Biochemist: The target is a pyridine nucleotide-disulphide oxidoreductase dimerisation domain-containing protein from Actinomycetota.

Target sequence: MLVSTHYYSDVAYGWALEDTTSFCKLLADRSTRTLVGAHIIGPHASSLIQQLIQGIRYDRTIDEMATGQYYIHPALGEVIENALLGFGAA

Starting nanobody, numbered sequentially like the target: QVQLQESGGGLVQPGGSLRLSCAASGSISDALAMGWYRQVPGKERELVATININGNTRFADSARGRFTISRGNAKNTVYLQMNNLKPEDTAVYYCWSLWESPLLEGTWGQGTQVTVSS

Here is the predicted structure of the unmutated complex.
Amino acid sequence: MLVSTHYYSDVAYGWALEDTTSFCKLLADRSTRTLVGAHIIGPHASSLIQQLIQGIRYDRTIDEMATGQYYIHPALGEVIENALLGFGAA
Amino acid sequence: QVQLQESGGGLVQPGGSLRLSCAASGSISDALAMGWYRQVPGKERELVATININGNTRFADSARGRFTISRGNAKNTVYLQMNNLKPEDTAVYYCWSLWESPLLEGTWGQGTQVTVSS
């Protein structure tokens, strides 16, 4: 099982909010590189997790979710992009 | 909360077949994904097969071509058909399900033993 954790403060938007405690922790299966868990703690967690639910519904890998779309900058959604990229390349 | 009930494990000879069943209770919604993992003592749980809410399936390389996964007629029921079983398939098999929630968390069954031995 792969784990990736990124804090809101790791992206420009979250840093500007001075949020030092909120985070996104993702879990993926090593062999299929698909999400098996997501724990988002902080403001807007419900909105942020919604894109991951869509990715799972359409059978996207963590790689497809990370690079298959443009993430708006600066925006809090970049926490999700960074967490997905944090699993490393296949 | 959601509970998973597995059945169908047991002892089988090499080349034999088993069908594992899993049903979820305690939820009125459909699971976003369900599947099977297995664990040999001293090793991490590894994915065997999953099926998502849209019917898309994924398999570990070791299972591809020998195992099939399907959804049952009852909601939140999944089957794993295991054919041409080998001694290296011996493990505890766990049903797994993923539910839509603010915390995307998996739910695990208690496990059922599959033993492939002559």

Structural biologist: All the structures and binding effects we discuss are computed predictions, not measurements.

Biochemist: What happens in the nanobody with N to H at position 52, N to D at 56 and E to L at 105?

Structural biologist: The predicted effect is positive, making this the baseline. In CDR2, H52 keeps the hydrogen bonds to the backbone of target I56 and R57 and adds packing against R57 and D59. In CDR3, L105 leaves target H39 to lie against A38, I49 and I53, forming a backbone hydrogen bond with A38. These gains may outweigh placing binder D56 near the like-charged target D59, though no mutation is isolated.

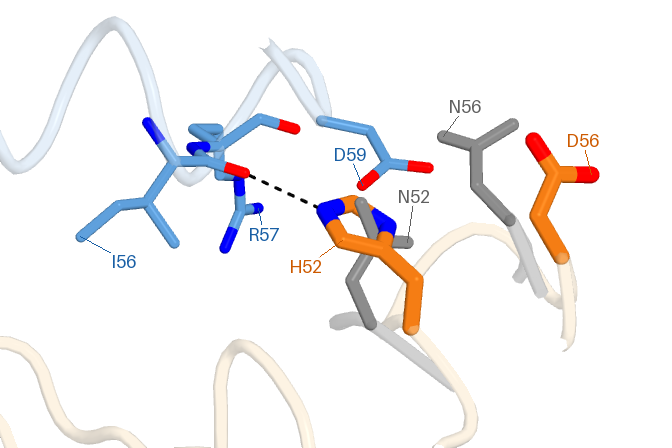
N to H at 52 and N to D at 56 beside target I56, R57 and D59, with old side chains gray, new ones orange and target residues blue. Only one of the repeated predictions is pictured each time, with dashes for its possible hydrogen bonds; a bond that most other predictions lack is treated as absent in the text.

Biochemist: And H to R at position 52 with S to L at 101?

Structural biologist: Strongly negative: the prediction yields no reliable binding mode. Arginine replaces the histidine's contacts with a positive charge that target R57 might repel. Binder S101 only grazes target I49 and I53, and leucine may not fit there.

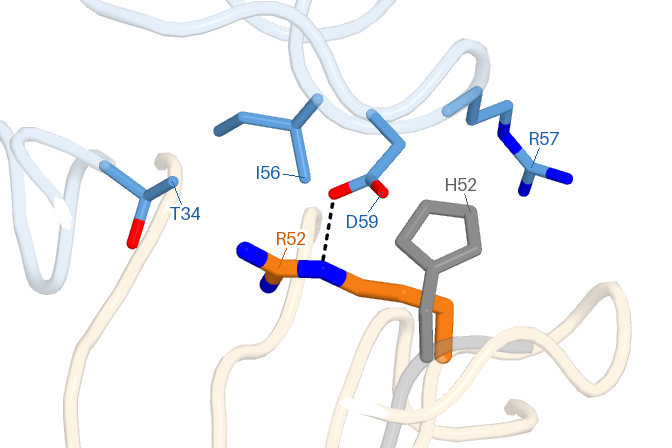
H to R at 52, with target T34, I56, R57 and D59.

Biochemist: What about L to Y at position 103, L to E at 105 and G to A at 106?

Structural biologist: The predicted effect is neutral, so the baseline stays. Binder positions 103 and 106 remain marginal contacts. E105 gives up the hydrophobic patch for target H39, but binder L104 gains packing on target I56, perhaps compensating.

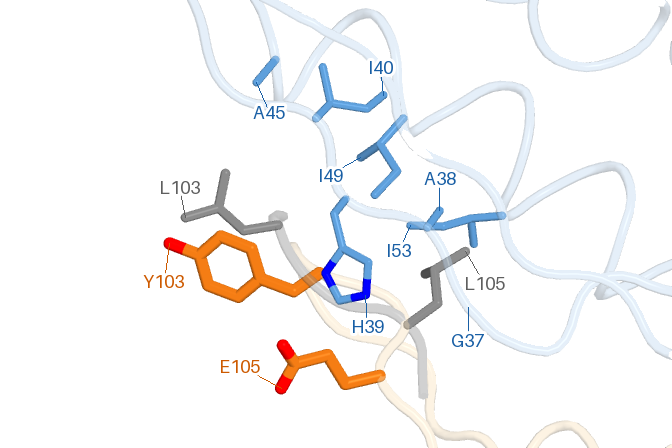
L to E at 105 and L to Y at 103, with target A38, H39, I40, I49 and I53.

Biochemist: Suppose we take P to V at position 102 and G to E at 106.

Structural biologist: That has a large negative predicted effect, with no dependable placement. Binder P102 only brushes target A45, S46 and I49, and G106 skims target V36 and G37. Proline's rigidity and glycine's flexibility may matter more for loop shape than for contact.

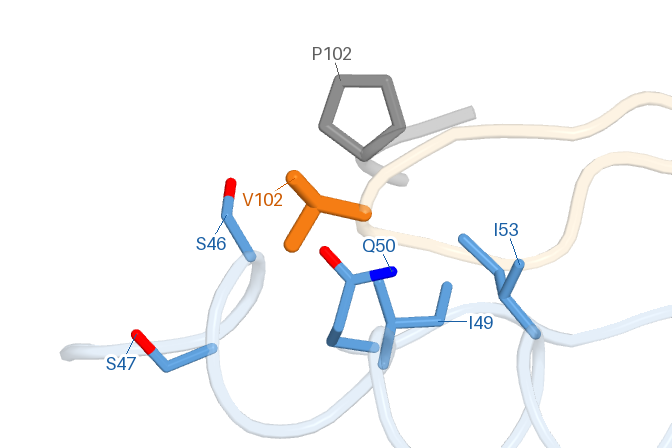
P to V at 102, laid onto the baseline's pose, with target S46, I49 and I53.

Biochemist: How about E to W at position 100 and S to I at 101?

Structural biologist: The predicted effect is sharply negative, and the complex becomes uncertain. In the baseline, binder E100 rests against target I53, with S101 nearby. Two bulkier side chains could crowd that helix.

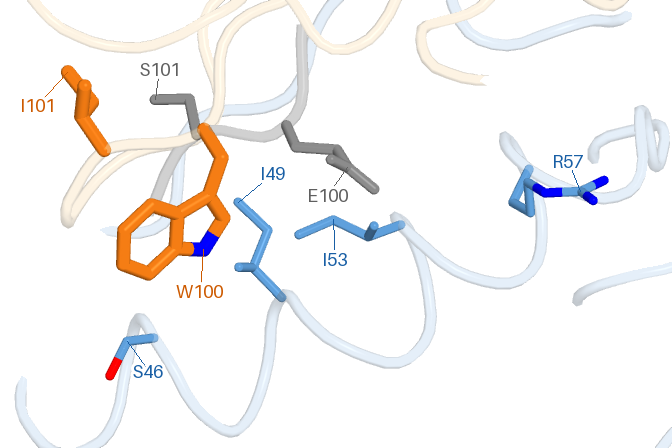
E to W at 100 and S to I at 101, with target I49, I53 and R57.

Biochemist: Then L to V at position 98, L to E at 105 and G to A at 106?

Structural biologist: A large negative effect is predicted, without a trustworthy pose. Binder L98 covers target V36 and I56, so shortening it while making L105 charged may weaken two hydrophobic anchors together.

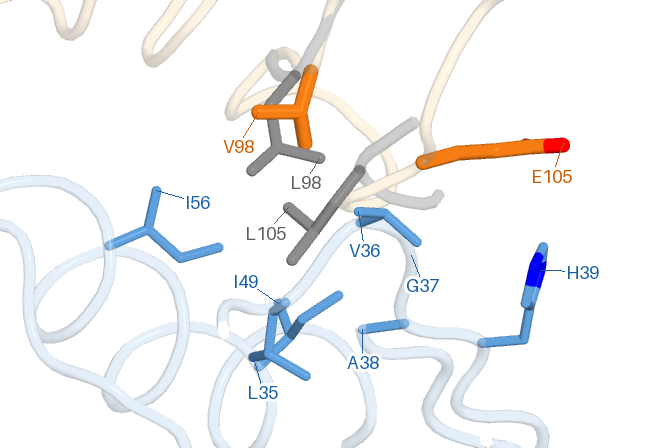
L to E at 105 and L to V at 98, with target V36, A38, I49 and I56.

Biochemist: What do H to R at position 52, P to N at 102 and L to E at 105 do?

Structural biologist: Their predicted effect is very negative, and no clear arrangement emerges. The binder loses the histidine against target R57, the loop's proline and the leucine against target I49 and I53. Any could be responsible.

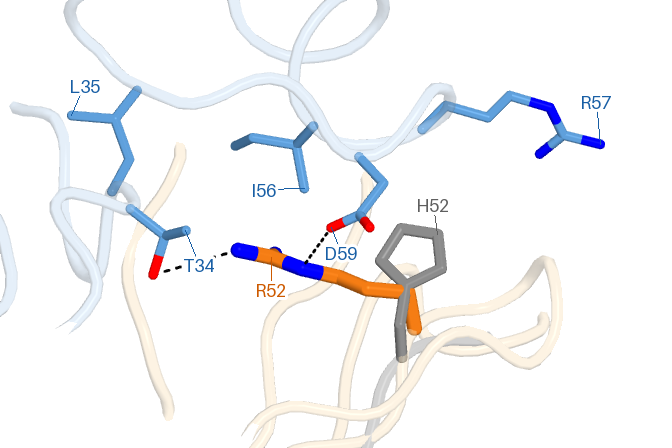
H to R at 52, with target I56, R57 and D59.

Biochemist: And L to S at position 32 with L to P at 98?

Structural biologist: Strongly negative in the prediction, which cannot place the nanobody reliably. Both leucines, in CDR1 and CDR3, normally touch target I56. Serine offers little hydrophobic surface, and proline may distort the backbone.

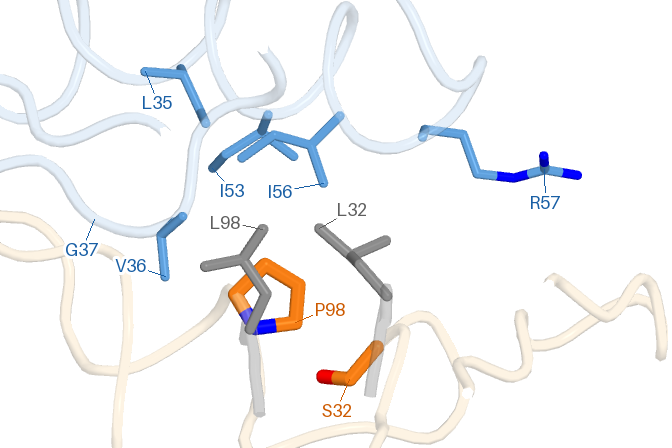
L to P at 98 and L to S at 32, with target V36, I56 and R57.

Biochemist: What of D to S at position 56, R to Y at 58 and L to N at 103?

Structural biologist: The predicted effect is about neutral, and we keep the baseline. S56 removes the like charge near target D59, while Y58 loses the salt bridge to it but still meets target T32. Those changes may cancel. Binder N103, like leucine, makes only glancing contact.

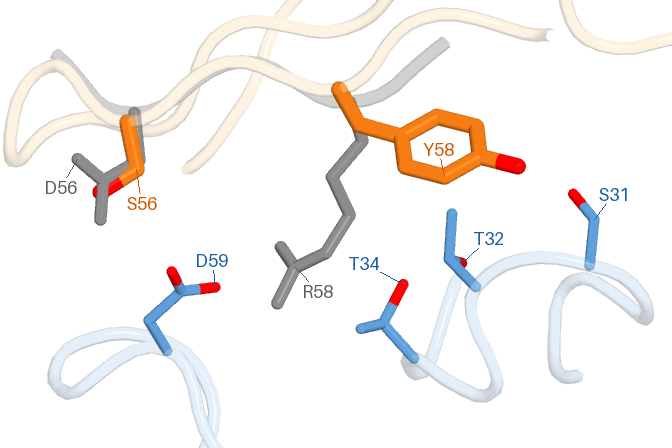
R to Y at 58 and D to S at 56, with target T32, T34 and D59.

Biochemist: Take H to R at position 52, P to L at 102 and L to M at 105.

Structural biologist: The predicted effect is heavily negative, with no convincing complex. Methionine preserves the hydrophobic character that suits target I49 and I53. Suspicion falls more on binder R52 or the lost proline, both seen in earlier negative variants, but neither is tested alone.

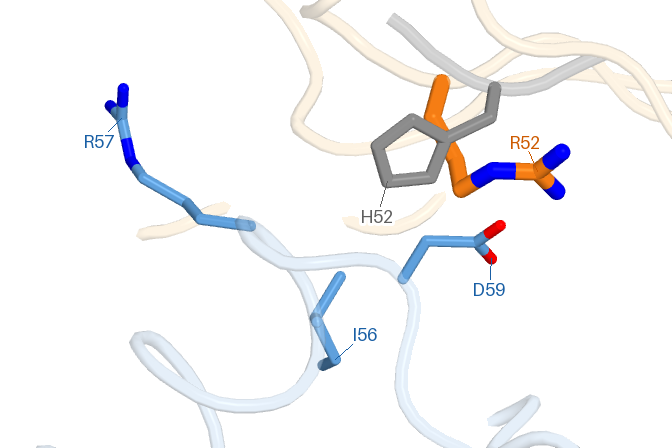
H to R at 52, with target I56, R57 and D59.

Biochemist: What about P to S at position 102, L to F at 105 and G to L at 106?

Structural biologist: This variant has a large negative predicted effect and an unresolved pose. Besides removing the proline, it adds bulk where binder L105 and G106 meet the target strand from V36 to A38, possibly too much.

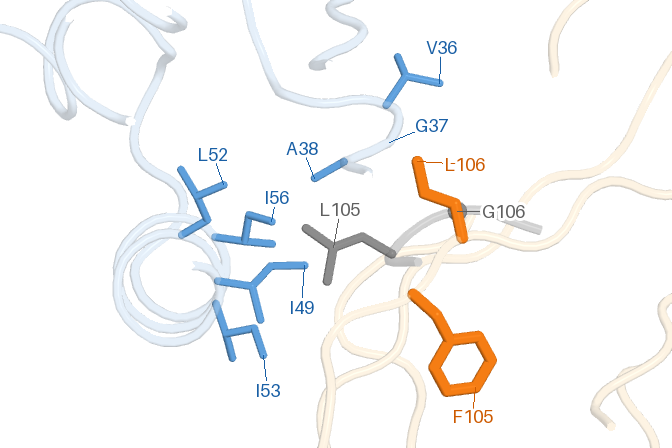
L to F at 105 and G to L at 106, laid onto the baseline's pose, with target V36, A38, I49 and I53.

Biochemist: And L to V at position 98 with L to Y at 103?

Structural biologist: The predicted effect is positive, and both mutations enter the baseline. V98 lets go of target V36 but keeps I56. Position 103, previously marginal, now makes a backbone hydrogen bond with target I40, and binder P102 makes one with target S46. As these are main-chain bonds, I infer that the loop sits better.

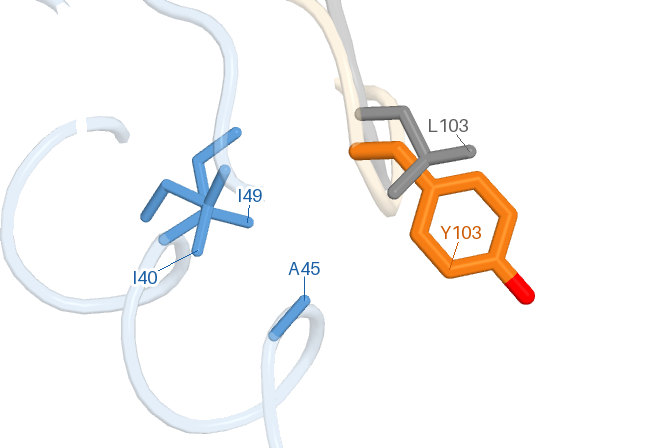
L to Y at 103, with target I40, A45 and I49.

Biochemist: From there, what about L to E at position 105 and G to A at 106?

Structural biologist: The prediction is strongly negative. E105 moves to target H39, while binder L104 takes over the contacts with target A38 and I49. The backbone bonds to target S46 and I40 vanish. The loop seems to slip by one residue, perhaps to keep the charge out of the hydrophobic patch.

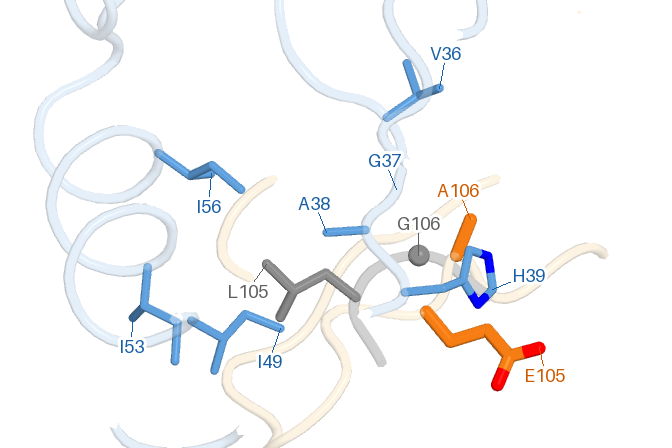
L to E at 105 and G to A at 106, with target G37, A38, H39 and I49.

Biochemist: How does H to N at position 52 fare with G to A at 106?

Structural biologist: Its predicted effect is also very negative. N52 only brushes target I56, R57 and D59, losing the histidine's hydrogen bonds. A106 stays peripheral, but binder Y37 loses its hydrogen bond to target D29, and binder P102 its bond to target S46, suggesting a wider shift.

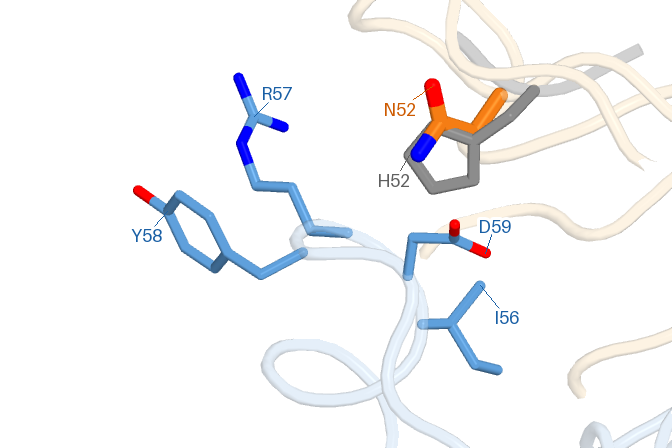
H to N at 52, with target I56, R57 and D59.

Biochemist: And D to Y at position 56 with L to E at 105?

Structural biologist: A large negative effect is predicted, leaving no credible binding mode. Tyrosine removes the like charge near target D59, but adds bulk, while glutamate is a poor substitute for leucine against target I49 and I53.

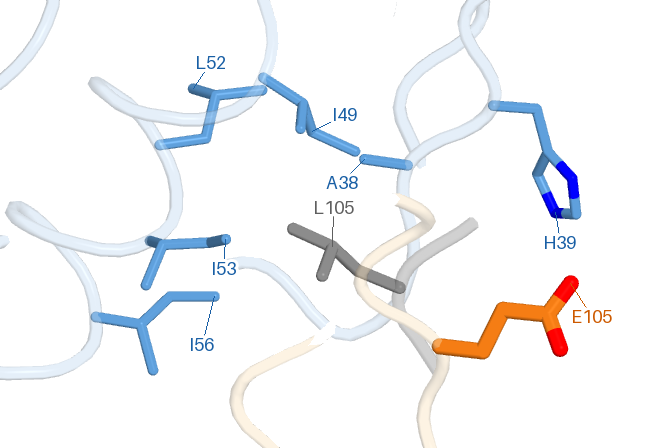
L to E at 105, with target A38, I49 and I53.

Biochemist: What happens with V to I at position 98 and Y to F at 103?

Structural biologist: The predicted effect is positive, so this becomes the baseline. I98 still rests on target I56, with a little more hydrophobic surface. F103 keeps the backbone bond to target I40 and adds packing on A45, which may suit a ring without a hydroxyl. Binder H52 also regains packing against target R57. Either mutation could contribute.

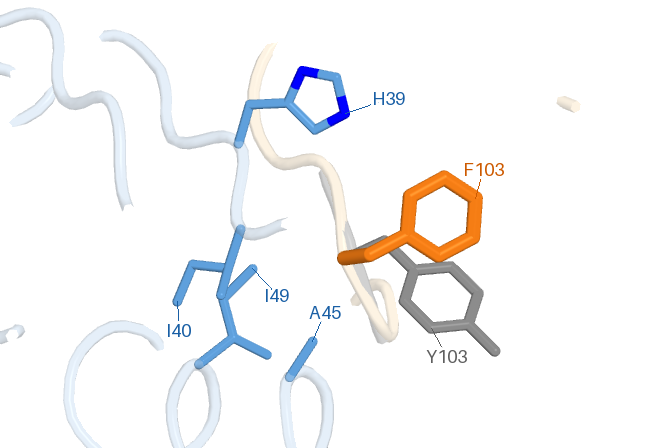
Y to F at 103, with target I40, A45 and I49.

Biochemist: How about H to N at position 52, L to E at 105 and G to A at 106?

Structural biologist: The predicted effect is strongly negative. N52 keeps the hydrogen bonds to target I56 and R57 but lacks the ring's packing. E105 again trades the hydrophobic patch for target H39, and binder Y37 loses target M1 and D29.

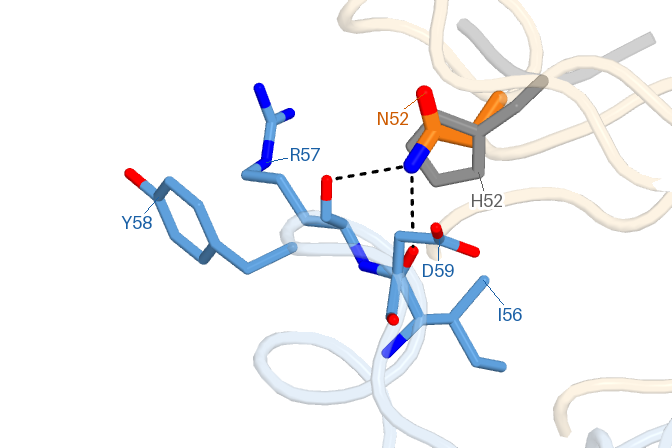
H to N at 52, with target I56, R57 and D59.

Biochemist: And H to N at position 52, F to Y at 103 and G to A at 106?

Structural biologist: That is predicted to be negative. N52 again bonds without packing. Y103 loses target I40 and A45 and merely grazes I49, while A106 remains marginal.

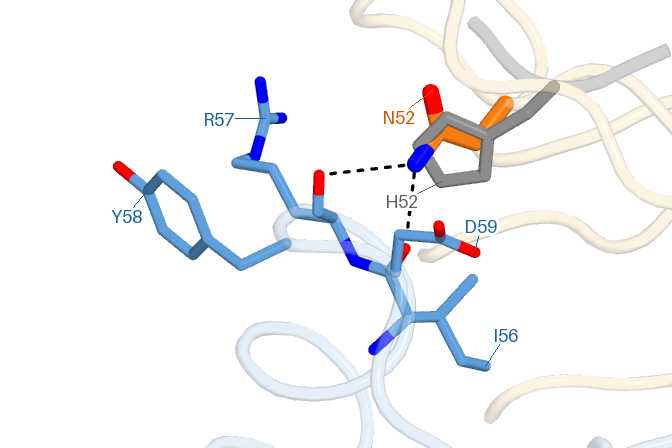
H to N at 52, with target I56, R57, Y58 and D59.

Biochemist: What about F to Y at position 103 and G to A at 106, keeping the histidine?

Structural biologist: The predicted effect is strongly negative. Y103 leaves target I40 and A45 for H39, which binder L104 releases. Tyrosine bonded to target I40 in an earlier baseline, so A106 or the pairing with I98 may matter. The contacts don't explain why this fares worse than the variant that also has N52.

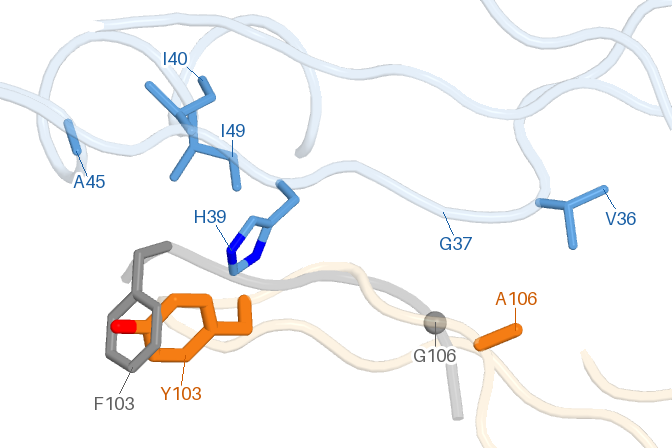
F to Y at 103 and G to A at 106, with target V36, H39, I40 and A45.

Biochemist: Which design comes out best overall?

Structural biologist: The one carrying H52, D56, I98, F103 and L105. Its predicted binding is far better than the start's, though the modelled interface is only moderately confident.

Its sequence: QVQLQESGGGLVQPGGSLRLSCAASGSISDALAMGWYRQVPGKERELVATIHINGDTRFADSARGRFTISRGNAKNTVYLQMNNLKPEDTAVYYCWSIWESPFLLGTWGQGTQVTVSS

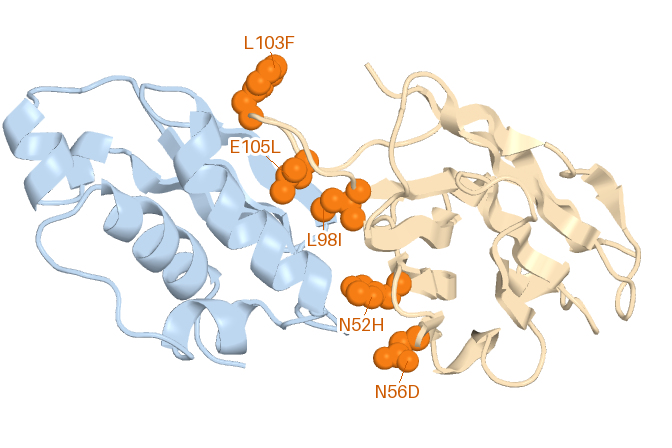
The whole final complex, target pale blue and binder pale orange, with side chains that differ from the start as orange spheres.

Biochemist: So what does this target want from a binder?

Structural biologist: The predictions favor a hydrophobic CDR3 held by backbone hydrogen bonds: leucine at 105 against target A38, I49 and I53, phenylalanine at 103 by target I40 and A45, and proline at 102 by target S46. Binder I98 and L32 supply aliphatic cover for target I56. Histidine at 52 both bonds and packs around target R57, while binder R58 pairs with target D59, although a variant replacing it is neutral. In the framework, Y37 bonds to target D29 and E44 pairs with target R30.

Since the mutations always come in groups, the cautions are inferences. The predictions favor keeping glycine at 106 and avoiding arginine at 52, extra bulk at 100 and 101, replacement of P102 and, in most settings, glutamate at 105.